Fitting a helical minibinder to a PTS EIIA type-4 domain

The chemical problem at this site was to cover exposed methionine, leucine, isoleucine and tryptophan side chains while accommodating the lysines and acidic residues beside them. The target was a bacterial PTS EIIA type-4 domain-containing protein, and the binder had 92 residues. All structures and binding outcomes here were computed, not measured.

Target sequence: MNPNVELPRALVITHGEIAREMTHVVEMILGPVKGLEAMTNNGKSTDDITRTVGAWLEEPGPACVFIDDFGGSCATAARLAAKDRPDVAIVAGVNLAMLLGFITWRDSTEFPELVRKIIQKSREAITEIGAGS

Starting binder: GKEEVREYIDEIDAYAQSVPDPELSRRLSIMALGVQILFSMYLADGGEDDPSDFLEMLEAIMRAHDAASQGLPEEEEFRAMLDRLRALAQAL

Initially, binder helices 2 and 3 covered target M28 to L30 and the nonpolar surface around L100 and W105, while binder D53 paired with target K117 and K121. Each trial made swaps in the reference, meaning the best design so far.

1. The binder with I30->V, L33->A, E48->N and E56->L was predicted to bind about as avidly as the reference, which stayed. Valine still covered target M28 and I29, and binder positions 33 and 48 had only marginal contacts to lose. L56 gave up a hydrogen bond to target S108 but also removed an acid near target D107, possibly an even trade.

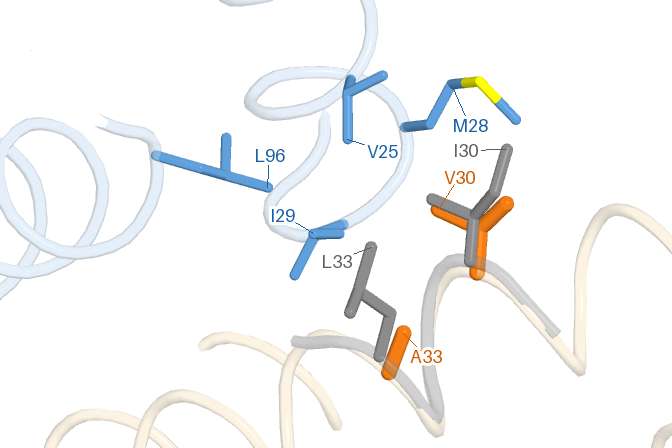
I30->V and L33->A near target M28, I29 and L96, with old side chains gray, new ones orange and target residues blue. These views use one predicted model apiece and draw its polar contacts as dashes; some don't hold up in repeat predictions, and the text doesn't count them.

2. With E56->Q, A60->K, A64->H and E77->R, the modelled binder held the target more firmly and became the reference. H64 kept alanine's contact with target L30, reached G31 and hydrogen-bonded to the M28 backbone. K60 lay against target T104, Q56 removed the like charge near target D107, and R77 made no lasting contact. Added reach and less repulsion plausibly helped, though no swap was isolated.

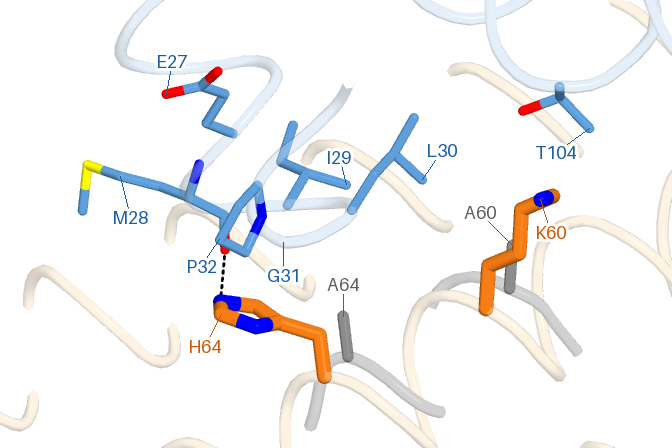
A64->H and A60->K with target M28, L30, G31 and T104.

3. Predicted engagement by the R26->Y, L38->F, A44->E and H64->F variant waned sharply. Y26 leaned on target M28, F38 spread from target L100 to W105, and E44 brought an acid against target E124. F64 kept nonpolar contacts but could not make histidine's hydrogen bond. That loss or charge repulsion may have outweighed the extra packing.

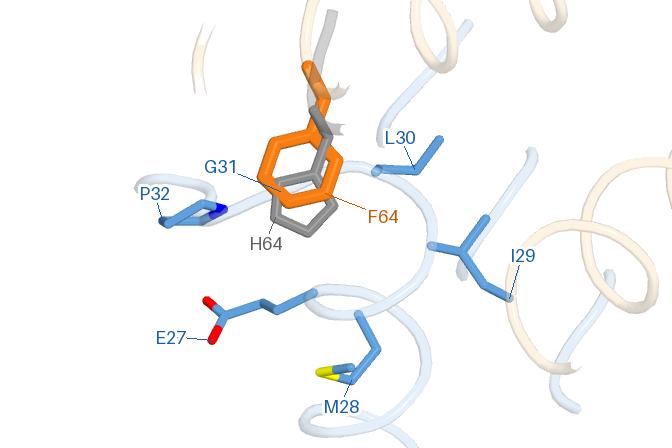
H64->F beside target residues E27 to P32.

4. The binder with M31->R, I37->V, L38->R and M57->P was expected to bind far less avidly than the reference. V37 no longer reached target L96, and P57 lost target L30 and L100; proline probably also strained helix 3. New contacts, including a hydrogen bond from R38 to target T104, evidently did not compensate.

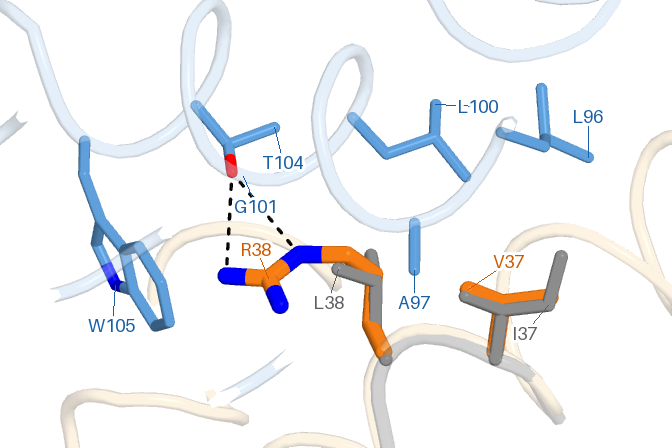
I37->V and L38->R with target L96, L100, T104 and W105.

5. With M31->R and Q56->T, the modelled binder held the target about as firmly, leaving the reference in place. R31, like methionine, only grazed target M28 and I29, while T56 kept just a light touch on target T104. This suggested that M31->R had not driven the previous loss.

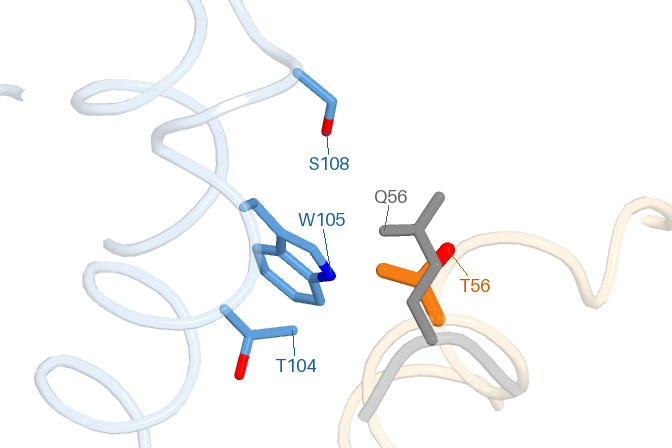
Q56->T near target T104, W105 and S108.

6. Computed engagement by the R27->H, D53->Y, M57->F and H64->M variant fell steeply. Y53 still met target W105 but lost the salt bridge to K117. F57 kept target T104 while losing L30 and L100, and M64 lacked the bond to the target M28 backbone. Any of these losses could have mattered, and H27 added only a glancing contact.

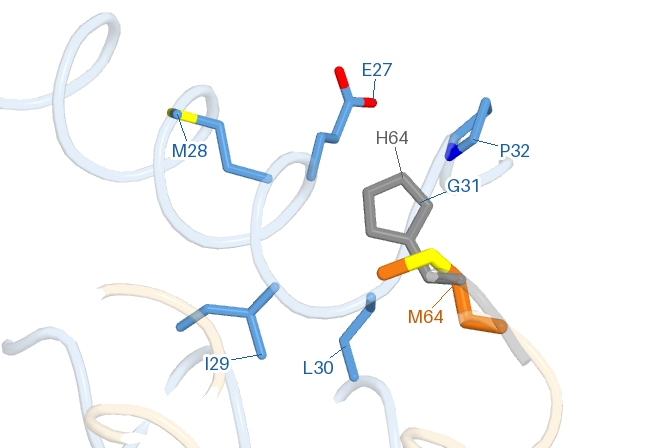
H64->M beside target M28, L30 and G31.

7. The binder carrying M31->E, S40->I, M41->F and D45->N was predicted to bind much less avidly than the reference. I40 and F41 both pressed against target A125, and F41 kept methionine's partners. Neutral N45, however, lost the salt bridge to target K121, and E31 drifted out of contact. The missing charge pair was a plausible cause, as was crowding.

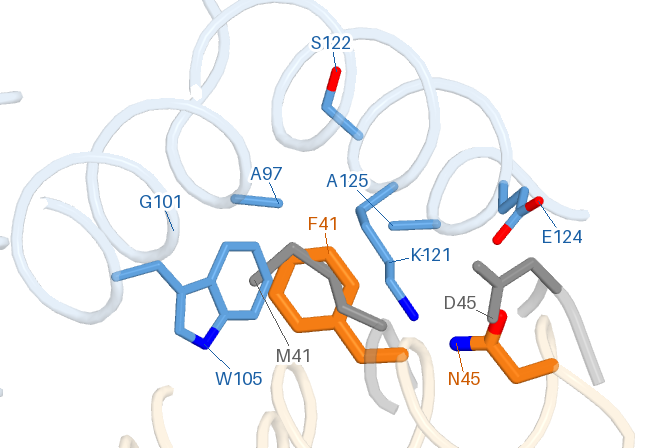
M41->F and D45->N with target A97, W105, K121 and A125.

8. With G34->A, I37->L, D45->S and I61->R, the predicted hold was far weaker. No reliable bound arrangement emerged, so the explanation rested on the old contacts. G34 had sat near target I29 and L100, perhaps with little room to spare. Serine could not replace the charge facing target K121, and arginine put a charge where I61 had met target I29.

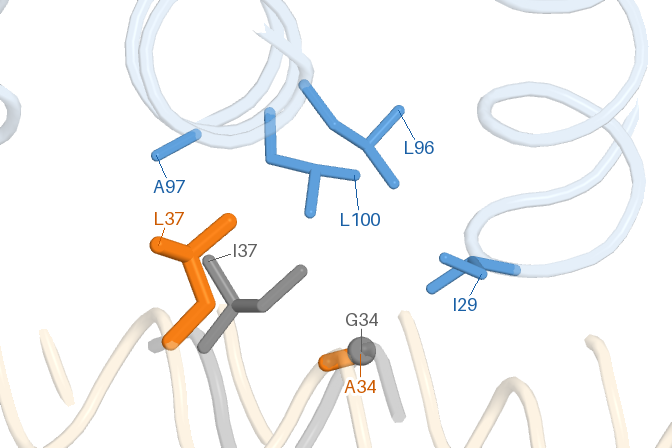
I37->L and G34->A, laid onto the earlier design's pose, near target I29, L96, A97 and L100.

9. Predicted engagement by the I30->R and I37->M variant waned. R30 kept target M28 but lost I29, while M37 kept target L96 and A97 but lost L100. Both isoleucines apparently covered their nonpolar patches better than these longer, more flexible chains.

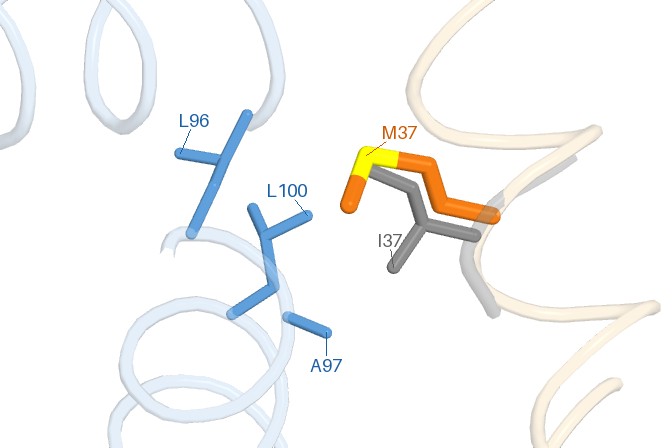
I37->M against target L96, A97 and L100.

10. The binder with M41->Y, D45->K, K60->I and I61->V was expected to bind far less avidly than the reference. Y41 lost target W105 and K121, and K45 replaced the acid paired with K121 with a like charge. I60 traded target T104 for L30, and V61 only brushed target I29 and L30. Packing and electrostatics probably both suffered.

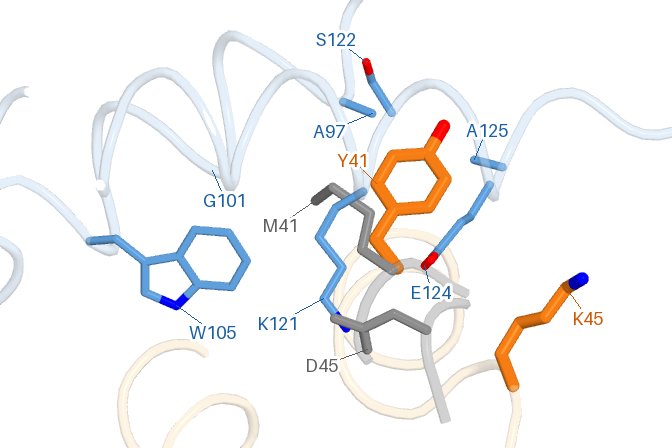
M41->Y and D45->K with target A97, W105, K121 and E124.

11. With A44->E, D45->E, Q56->M and I61->E, the modelled binder held the target much less firmly. E44 lost alanine's contact with target E124, and E45 made no bridge to target K121. M56 merely skimmed target T104, and binder M57 and K60 lost packing. E61 placed a carboxylate against target I29, which likely carried a desolvation cost.

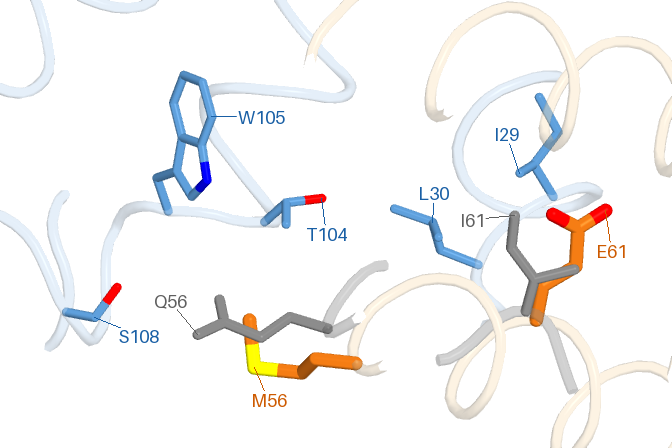
Q56->M and I61->E with target I29, L30 and T104.

12. Computed engagement by the M41->D, A44->R, K60->E and H64->R variant dropped sharply. The complex could not be placed with confidence. Judging from the reference, D41 put a charge where methionine had covered target A97 and W105, E60 brought an acid toward target D107, and R64 replaced the histidine bonded to the target backbone.

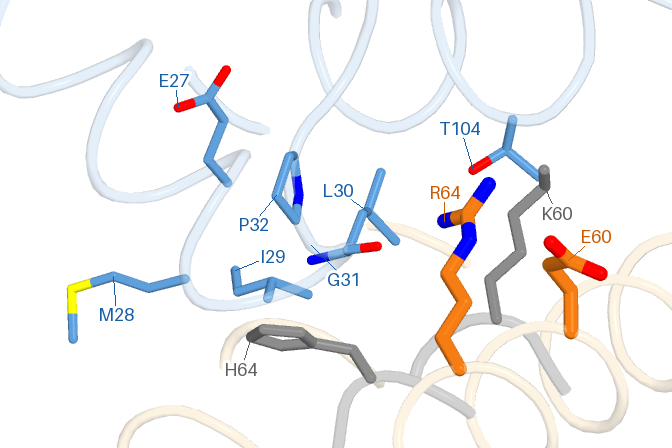
H64->R and K60->E, laid onto the earlier design's pose, near target M28, L30, G31 and T104.

13. The binder with I37->W and I61->V was predicted to bind less avidly than the reference. W37 reached target A125 but left L96 and L100, and binder M57 also lost target L100. V61 again made only faint contact with target I29. The indole may have been too bulky and the valine too short.

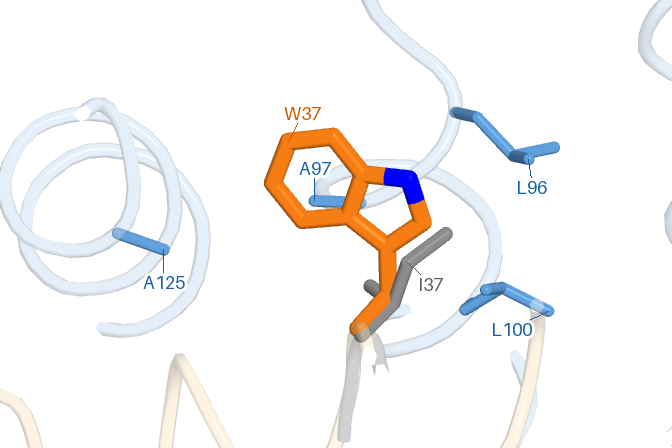
I37->W with target L96, A97, L100 and A125.

14. With D45->E and Q56->K, the modelled binder held the target more firmly and became the reference. E45 preserved aspartate's bridge to target K121. Where glutamine had made only light contacts, K56 packed against target T104, paired with D107 and hydrogen-bonded to S108. That made lysine the likelier contributor, although it was never tested alone.

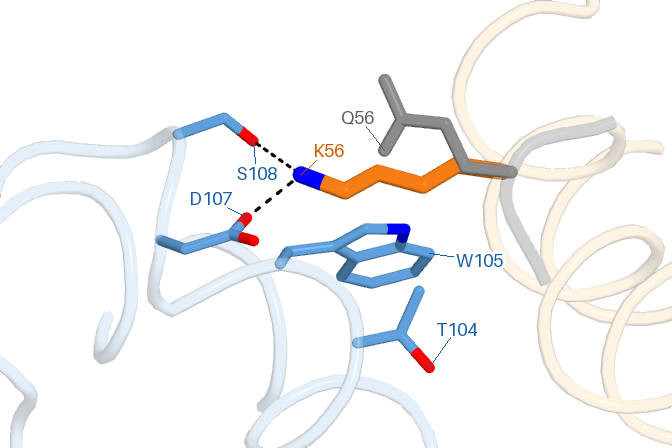
Q56->K with target T104, D107 and S108.

15. Predicted engagement by the D49->L, D53->E, K56->I and I61->M variant waned greatly. E53 kept the bridge to target K117 but lost both packing and a backbone hydrogen bond with W105. I56 lost the polar links to target D107 and S108. M61 still met target I29, and L49 shed only a slight contact, so the changes at 53 and 56 looked most costly.

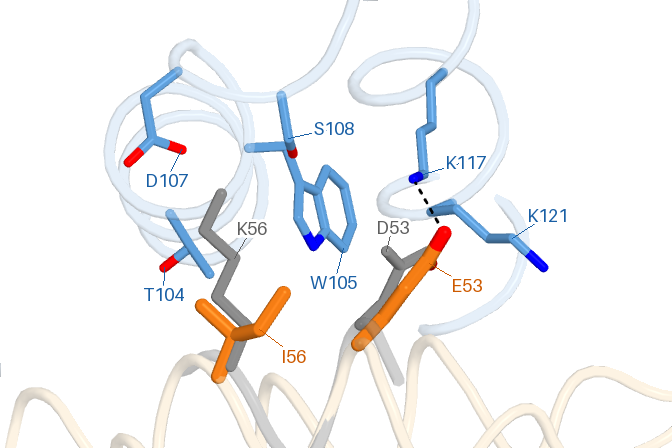
D53->E and K56->I with target W105, D107, S108 and K117.

16. The binder with L38->G, A44->G, K56->Q and A89->V was expected to bind more avidly than the reference, and replaced it. G38 lost target L100, G44 drew back from target E124 and A125, and V89 stayed off the interface. Q56 rested on target W105 and kept the bond to S108, while binder K60 took over the bridge to target D107 and binder D53 gained packing on target K121. Smaller side chains may have let the helices settle differently, but the contacts explained the gain only partly.

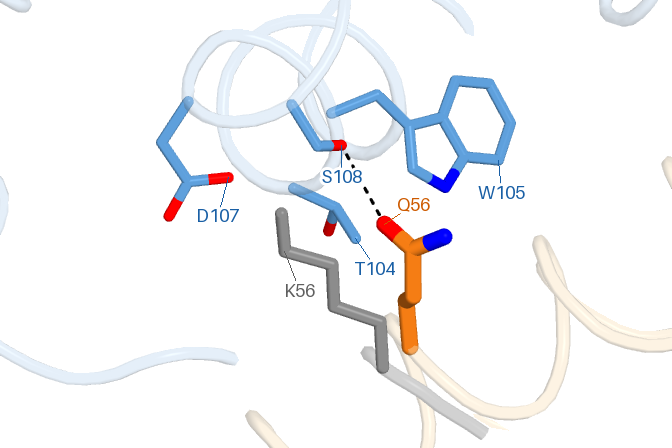
K56->Q with target T104, W105, D107 and S108.

The design from trial 16 was the best overall, with a confidently modelled interface and far stronger predicted binding than the start. It carried L38->G, A44->G, D45->E, E56->Q, A60->K, A64->H, E77->R and A89->V.

Final binder: GKEEVREYIDEIDAYAQSVPDPELSRRLSIMALGVQIGFSMYLGEGGEDDPSDFLQMLEKIMRHHDAASQGLPEEERFRAMLDRLRALVQAL

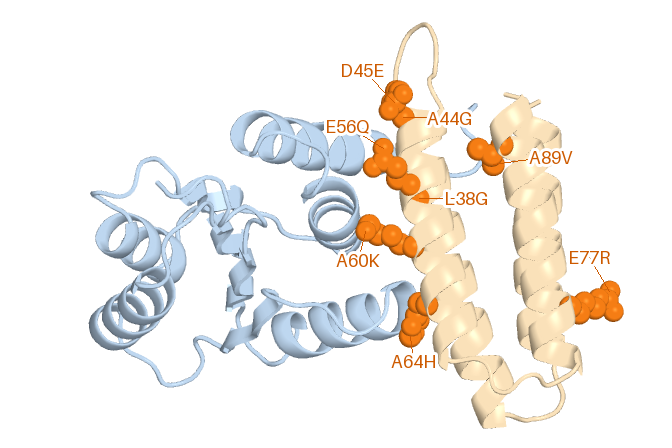
The whole final complex, with the target pale blue, the binder pale orange and side chains that differ from the start as orange spheres.

Bearing in mind that swaps always came in groups, the predictions favored a core of medium-sized nonpolar binder residues: I30 (or valine) and I61 over target I29, I37 over target L96, A97 and L100, and M41 and M57 against target W105. Around that core they favored aspartate at binder 53 for target K117 and K121, an acid at 45 for target K121, a lysine at 56 or 60 for target D107, a hydrogen-bonding partner at 56 for target S108, and histidine at 64 for the target M28 backbone. Binder positions 38 and 44 could be as small as glycine. The predictions argued against designs with charges or aromatic rings in those core positions, proline in helix 3, glutamate at 44 beside target E124, or extra packing bought at the expense of the polar contacts.